# A nanobody on the strands of a DUF1579 domain

Look first at the surface to be covered. On this bacterial DUF1579 domain-containing protein, it is mostly a face of neighboring strands, rich in aromatic side chains, with a few loops at its rim that carry acidic groups. Which side chains on a nanobody would suit such a face?

Every pose and every ranking here is a structure model's opinion of the interface, not a laboratory measurement. Whether any of these designs really binds is unknown.

The target sequence: MYKILNGIGNIDNFLATFDGEPFEGMTVRLFNPKTKLWSIYWADSNTGILDKPVIGSFEHKVGHFFSKDIYEEKNVIQVFRWDARDEKNPVWSQAMSDDNGKTWEWNWYMYMTKTH

The starting nanobody: QVQLQESGGGLVQPGGSLRLSCAASGRDFSNYSMSWFRQAPGKEREFVATASGSGGRTFYADSVQGRFTVSRDNAKNTVYLQMNSLKPEDTAVYYCAISDRRYGFLRILYWGQGTQVTVSS

Predicted starting complex, target first:
């Protein structure tokens, strides 16, 4: 991860090989000081297109990142939550809403343990 | 139409082994991650393991590291979970899932219907 734009952004690359073919992905994260929101952008070597951003923010050590998607032919909002209030044992989780954020179904959790 | 079909679940004694399979149909998923999740009664669905697309990168939850092995056969559009040294706490419905790798999130596009694994003496 590399800081950019005097620290209001960061960039990082994902490198892989698919069936002997090289693949590169790029994630760019930008902080908007007016809205206090992060925008997370993706591009990859298959498309060369900067995708629509995922939007989110942190409150203390909990981040919430929102995207609009289609899931099973329905318009949904997804939220990805990074909960690092226990810094050694962070948790990723994901929920979906099919009613514009009125109700949420939490679908999965990824329990992590940071190594020292 | 995308469909995920898990198989290989069952009853096994502690210390035993099972191999789960999940065959995907409807499109080619060789460029996608194929993952395993599990849900025990009364608990939330939790991540178990993932095999990224071709190139063979794998990642495991700490609770299964060293006991479970995820693998895939892209020609068959299939992901496998070899589960060794099974414990009663591994009892759950196991789901396969397909995700893309965009934005660095585990973005689930499709879920399987699940297969029951029961570990008891």
């Amino acid at each position: 991860m590399y800081k950019i734009l005097n620290g209001i952004g960061n960039i990082d690359n994902f490198l892989a090989t698919f069936d002997g073919e090289p693949f590169e992905g790029m994630t760019v994260r930008l902080f908007n000081p007016k809205t206090k929101l992060w925008s997370i952008y993706w591009a990859d070597s298959n498309t060369g297109i900067l995708d629509k951003p995922v939007i989110g923010s942190f409150e203390h050590k909990v981040g919430h990142f929102f995207s609009k998607d289609i899931y099973e032919e329905k318009n949904v909002i997804q939220v990805f939550r990074w909960d690092a209030r226990d810094e050694k044992n962070p948790v990723w989780s994901q929920a979906m809403s099919d009613d514009n954020g009125k109700t949420w179904e939490w679908n999965w959790y990824m329990y992590m343990t940071k190594t020292h | 139409q995308v469909q995920l079909q898990e198989s290989g679940g069952g009853l096994v004694q502690p210390g035993g082994s099972l191999r789960l399979s999940c065959a995907a149909s409807g499109r080619d998923f060789s460029n996608y991650s194929m993952s395993w999740f599990r849900q025990a009664p009364g608990k939330e669905r939790e991540f178990v393991a993932t095999a990224s697309g071709s190139g063979g990168r794998t990642f495991y939850a700490d609770s299964v590291q060293g006991r479970f092995t995820v693998s895939r056969d892209n020609a068959k559009n299939t992901v496998y979970l070899q589960m060794n040294s099974l414990k009663p706490e591994d009892t759950a419905v196991y789901y396969c899932a397909i995700s893309d790798r965009r934005y660095g999130f585990l973005r689930i596009l499709y879920w399987g219907q699940g297969t029951q694994v029961t570990v008891s003496s």

Numbering simply counts along each chain, so it differs from the usual antibody schemes.

In the starting pose, the binder's third loop (CDR3) does much of the work. Its F105 sits among the target's I40, V54, F65, F80 and W92. Y103 covers I40, Y41, W42 and V54, while R102 and R107 form salt bridges with the target's D51 and D69. The binder's framework lies along the target's N107 to Y111, and its first two loops approach F18. Each variant below changes the current lead. If it ranks higher, its edits are carried forward; otherwise they are dropped.

## R57N

What happens when a long, charged side chain in CDR2 becomes a short, neutral one? R57 has no lasting contact with the target.

Predicted affinity is higher, and N57 joins the current lead. It now lightly touches the target's F14, L15 and A16, and the binder's Y103 also reaches D51. Probably a compact, uncharged side chain suits this largely nonpolar patch better than arginine does.

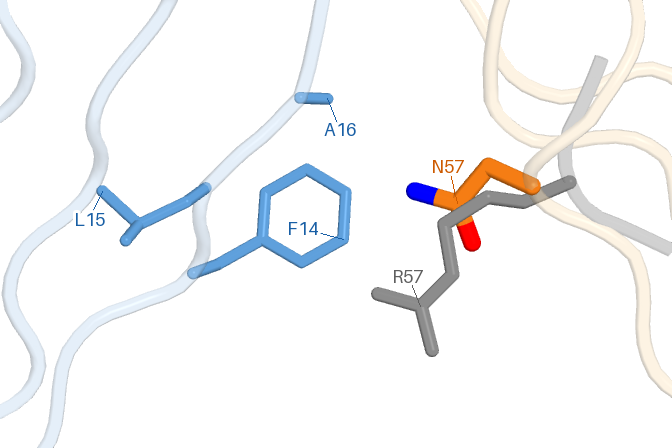
The R57N edit near target residues F14, L15 and A16, with the old side chain in gray, the new one in orange and the target's residues in blue. These views use one predicted model apiece and draw its polar contacts as dashes; some don't hold up in repeat predictions, and the text doesn't count them.

## F59L and I108L

Can leucine stand in at two greasy positions at once? F59, in CDR2, lightly touches the target's M110 and M112; I108, in CDR3, packs against W108.

The pair ranks lower, and the current lead stays. L59 loses its touch on the target, while L108 turns to Y71, M96 and N107. Leucine lacks phenylalanine's ring, which may explain the loss at 59, but the two effects cannot be separated.

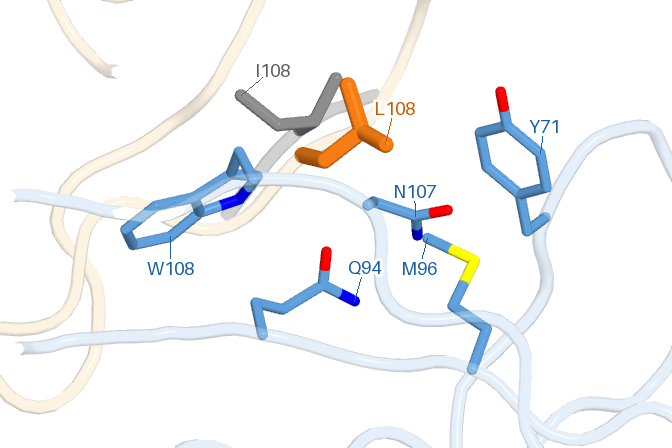
The I108L edit, with target residues Y71, Q94, M96, N107 and W108.

## F105Y and L109F

Does the pocket around F105 accept one extra hydroxyl? F105 packs on the target's V54, F65, F80 and W92. In the same variant L109, which only grazes Y71, becomes phenylalanine.

The calculation strongly disfavors this pair, so neither edit is kept. The whole pose shifts: Y105 keeps only W92, F109 pairs main chain to main chain with E72, and the binder's D62 loses its hydrogen bond to T113. A polar hydroxyl is likely unwelcome in so greasy a pocket, though L109F may share the blame.

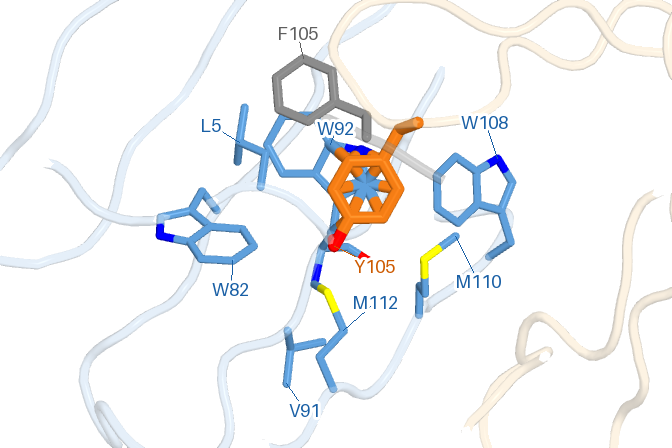
The F105Y edit, with target residues L5, W82, V91, W92, W108, M110 and M112.

## S54M

S54, in CDR2, pairs through its main chain with the target's T17, and its side chain hydrogen-bonds to the backbone of D19. What if that small polar side chain becomes a long, greasy one?

The edit is predicted to be harmless, no better than the current lead, and is not carried forward. M54 keeps the main-chain pairing but loses the bond to D19, as expected of a side chain without a hydroxyl. The binder's N57 now packs on A16, yet the contacts do not settle why the ranking holds.

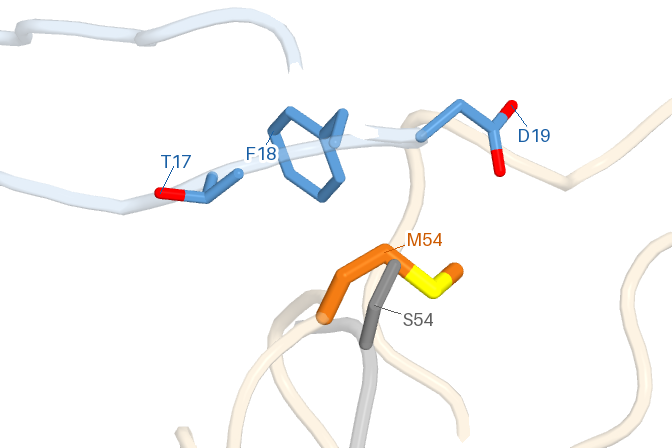
The S54M edit, with target residues T17, F18 and D19.

## S52G and I108V

How much does trimming matter? S52, in CDR2, lightly touches the target's F14 and F18, and I108 packs on W108. Here serine becomes glycine and isoleucine becomes valine.

This variant ranks level with the current lead, which stays as it was. G52 still grazes F18 and V108 still packs on W108. The binder's L106 gains M110, while S54 loses its bond to D19. Valine is only slightly smaller than isoleucine and just as nonpolar, which may be why the contact with W108 survives.

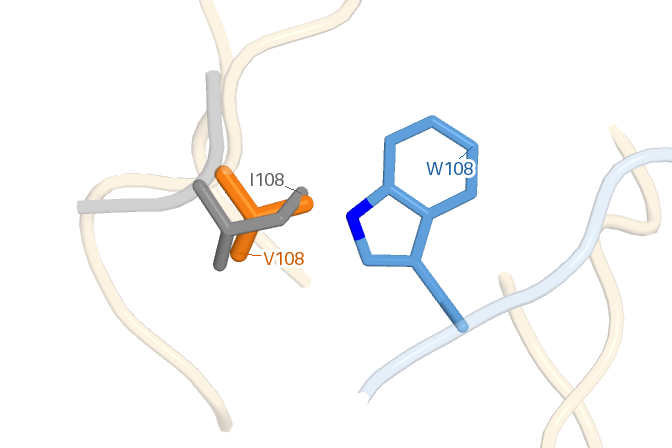
The I108V edit beside target residue W108.

## N31W

Now CDR1. N31 only brushes the target's F18. Would a large aromatic side chain find more to hold?

Yes, by this prediction: the edit is helpful, and W31 enters the current lead. It packs on F18, E21, F23 and N46. Since this is the only edit, the gain belongs to it, and the likely reason is the broad nonpolar surface that tryptophan offers two phenylalanines.

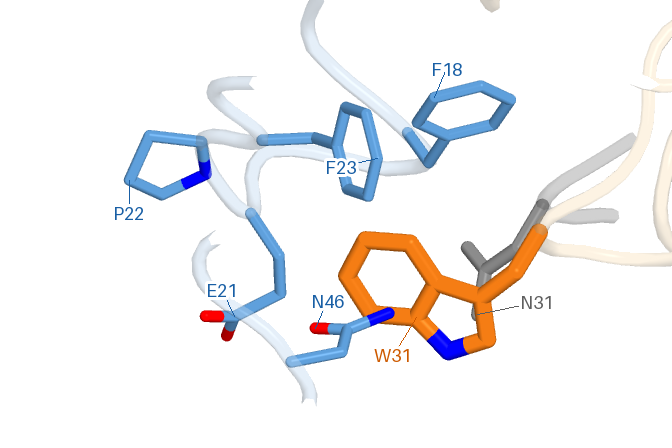
The N31W edit, with target residues F18, E21, P22, F23 and N46.

## G53Y and S54R

Can CDR2 carry two bulky side chains side by side? G53 lightly touches the target's T17 and F18. S54 pairs with T17 through its main chain, and its side chain bonds to the backbone of T17 and D19.

Predicted affinity is far lower, and the current lead is unchanged. Y53 does pack on F14 and A16, but R54 holds nothing, and N57 loses its bond to the backbone of L15. The bulk of the new pair probably disturbs the close fit of this loop; which edit matters more is unclear.

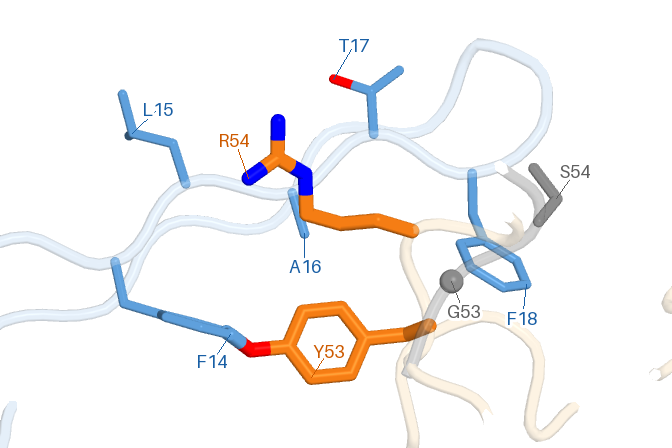
The G53Y and S54R edits, with the old binder laid onto the new pose and target residues F14, L15, A16, T17 and F18.

## Y32F and S54I

If polar bulk is one test of position 54, what of a branched, greasy side chain? S54 has the same hydrogen bonds to T17 and D19 as before. Alongside S54I, Y32 in CDR1, which lightly touches F18, loses its hydroxyl.

This pair ranks far lower and is dropped. I54 packs on the target's F14 and F23, but all of position 54's hydrogen bonds are gone, and F32 touches nothing lasting. Isoleucine's side chain cannot hydrogen-bond, a plausible part of the cost, though Y32F is not ruled out.

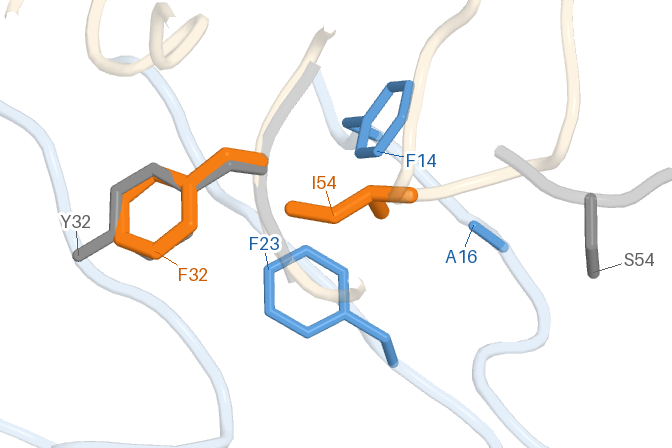
The Y32F and S54I edits, with the old binder laid onto the new pose and target residues F14, A16 and F23.

## Y103G

How much rests on one tyrosine? Y103 packs on the target's I40, Y41, W42, D51, K52 and V54, and its side chain hydrogen-bonds to the backbone of K52. Glycine removes that side chain altogether.

The edit is predicted to be harmful, so Y103 stays. G103 only grazes the strands. The binder's R102 takes up a bond to the backbone of K52 and R101 moves onto W42, but this seems not to make up for the lost aromatic ring.

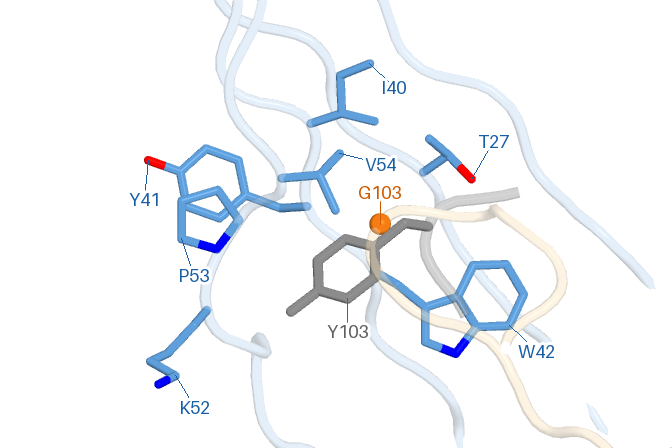
The Y103G edit, with target residues T27, I40, Y41, W42, K52, P53 and V54.

## S54T and R102K

Two conservative swaps: does either kind of likeness pay? S54 holds T17 and D19 by hydrogen bonds. R102, in CDR3, packs on the target's W42 and forms a salt bridge with D51.

The calculation favors the pair, and both edits join the current lead. T54 keeps every hydrogen bond and adds packing on F18, where the binder's R72 now packs too. K102 keeps both of its predecessor's contacts. Threonine retains serine's hydroxyl and adds a methyl group, a likely advantage, but the pair cannot show how the gain is shared.

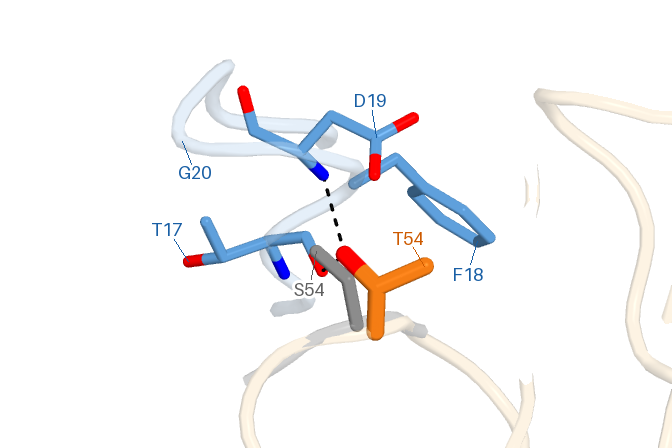
The S54T edit, with target residues T17, F18, D19 and G20.

## I108M

Is any greasy side chain good enough at 108? In the current lead I108 lightly touches the target's Y71, M96 and W108, and this time it changes alone.

It ranks far lower, so isoleucine remains. M108 packs on W108, but the binder's L106 loses that same tryptophan and R45 loses its bond to the backbone of N107. Methionine's longer, more flexible side chain may crowd its neighbors.

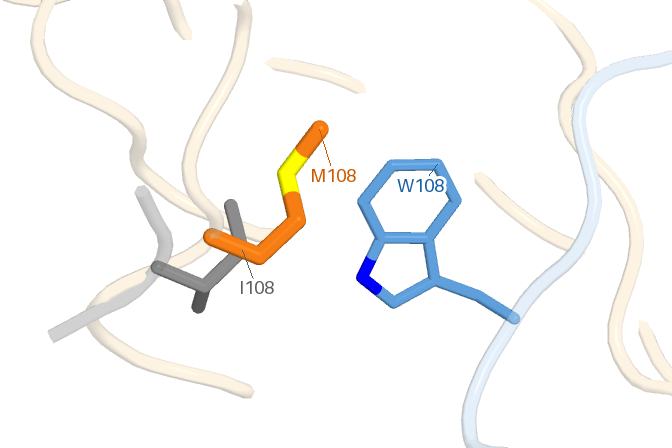
The I108M edit beside target residue W108.

## R107K

Does a positive charge suffice at 107? R107 forms a salt bridge with the target's D69 and packs on F80. Lysine carries the same charge.

Even so, predicted affinity is far lower, and R107 stays. The puzzle is that K107 keeps both contacts and adds a hydrogen bond to S67. The contacts do not explain this result.

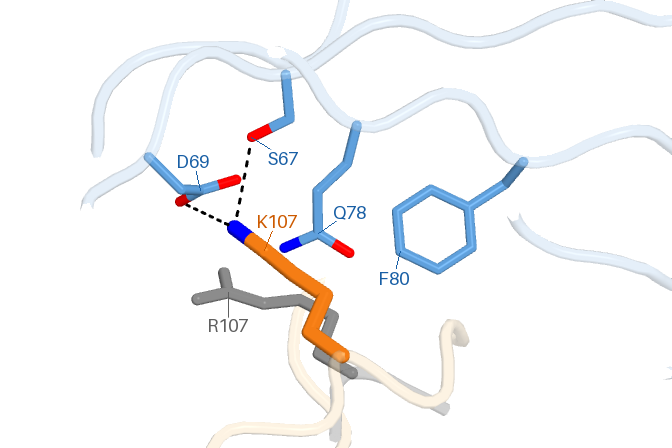
The R107K edit, with target residues S67, D69, Q78 and F80.

## W31T and F59M

What if the tryptophan in CDR1 shrinks again? W31 packs on the target's F18, E21, F23 and N46. F59, which grazes M110 and M112, becomes methionine in the same variant.

Together they are strongly disfavored by the calculation, and the current lead holds. T31 makes no lasting contact, while M59 packs on M110. Threonine is probably too small to replace tryptophan's nonpolar surface, though F59M may also contribute.

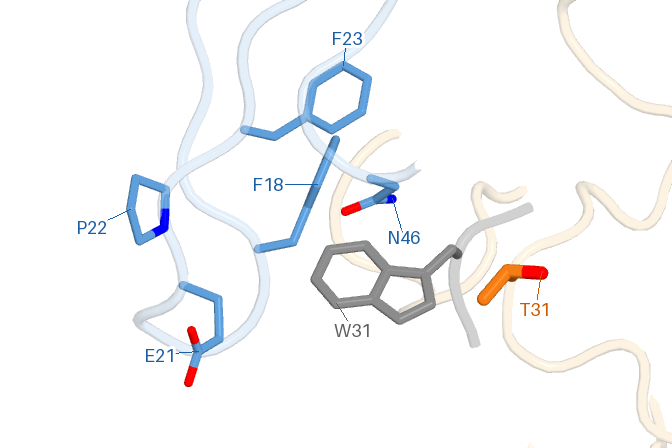
The W31T edit, with target residues F18, E21, P22, F23 and N46.

## T54M and L109F

Methionine returns to 54, now in place of threonine. T54 hydrogen-bonds to T17 and D19 and packs on F18; L109 again only grazes Y71. Does this pair fare any better?

It ranks lower, and neither edit is kept. M54 retains only the main-chain pairing with T17, and F109 still just grazes Y71. The loss of threonine's hydroxyl is a reasonable suspect, but L109F came along with it.

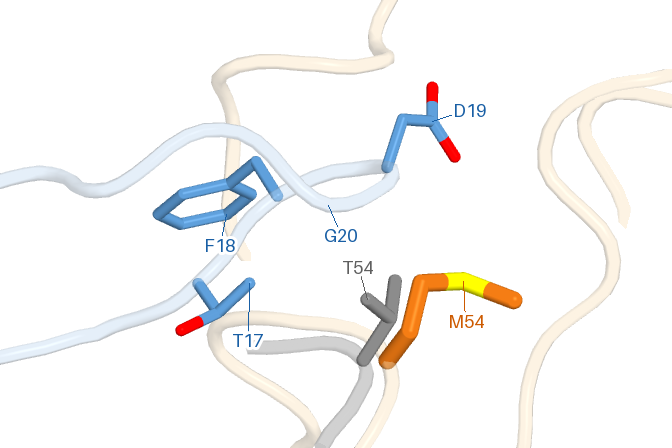
The T54M edit, with target residues T17, F18, D19 and G20.

## Y103Q and F105Y

Can the center of CDR3 turn more polar? Y103 packs on the target's I40, Y41, W42 and V54 and bonds to the backbone of K52. F105 fills the pocket of I40, V54, F65, F80 and W92.

Predicted affinity falls far below the current lead's, and both edits are dropped. The model finds no placement it trusts, so there are no new contacts to read. Both edits add polarity where the target is largely nonpolar, a likely but unproven cause.

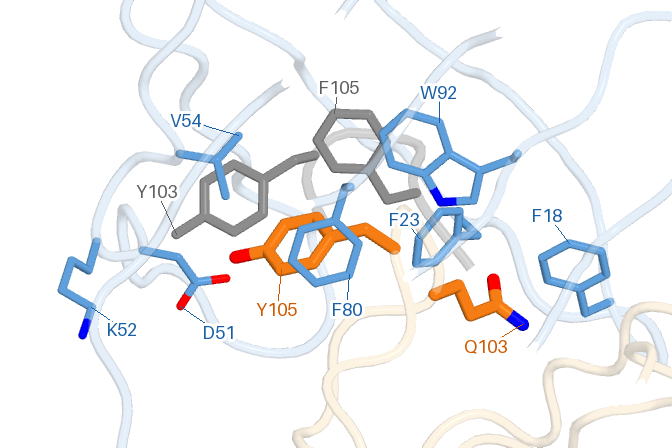
The Y103Q and F105Y edits, with target residues F18, F23, D51, K52, V54, F80 and W92.

## G53L and K102R

Finally, G53, which grazes the target's A16, T17 and F18, becomes leucine, while K102, packed on W42 and bridged to D51, returns to arginine. Is either move tolerated?

Not as a pair: it ranks far lower, and the current lead stands. R102 keeps both contacts, but L53 finds no lasting one, and T54 loses its main-chain pairing with T17 and its bond to D19. Leucine's added bulk may push the loop away.

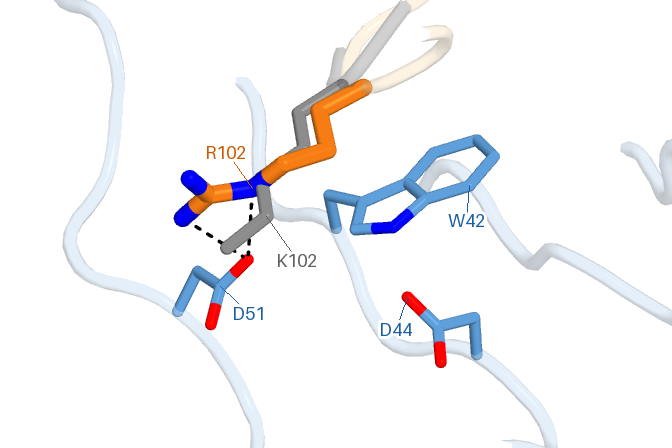
The K102R edit, with target residues W42, D44 and D51.

## The final design

The best design carries R57N, N31W, S54T and R102K, and its predicted affinity is far higher than the starting nanobody's.

The final sequence: QVQLQESGGGLVQPGGSLRLSCAASGRDFSWYSMSWFRQAPGKEREFVATASGTGGNTFYADSVQGRFTVSRDNAKNTVYLQMNSLKPEDTAVYYCAISDRKYGFLRILYWGQGTQVTVSS

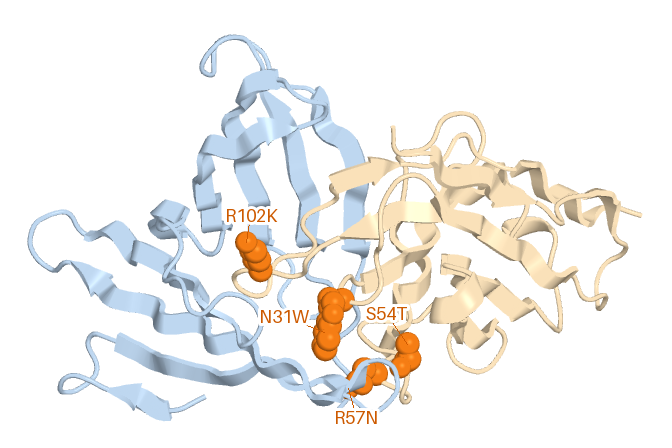
The whole final complex, target in pale blue and binder in pale orange, with the side chains that differ from the start as orange spheres.

## What this target wants from a binder

The predictions favor aromatic side chains at the heart of CDR3. Position 103 wants its tyrosine: glycine alone costs affinity in the model. Position 105 appears to want phenylalanine, since tyrosine fares badly both times, though never alone. Position 107 wants arginine, not merely a positive charge. At 108, isoleucine is the safe choice, valine looks tolerable, and methionine should be avoided.

In CDR1, a tryptophan at 31 is well supported for covering the target's F18 and F23. In CDR2, a small neutral asparagine suits 57. Position 54 seems best served by a small side chain with a hydroxyl, such as threonine; arginine and isoleucine fare badly in company, and methionine ranges from harmless to harmful. Keeping glycine at 53 is prudent, because both bulkier replacements sit in poorly ranked pairs.

Some questions stay open. Position 102 needs a positive charge to meet D51, but lysine and arginine were never compared in isolation. Changes at 59 and 109 never came with a gain, yet always had company, so leaving F59 and L109 alone is caution rather than proof.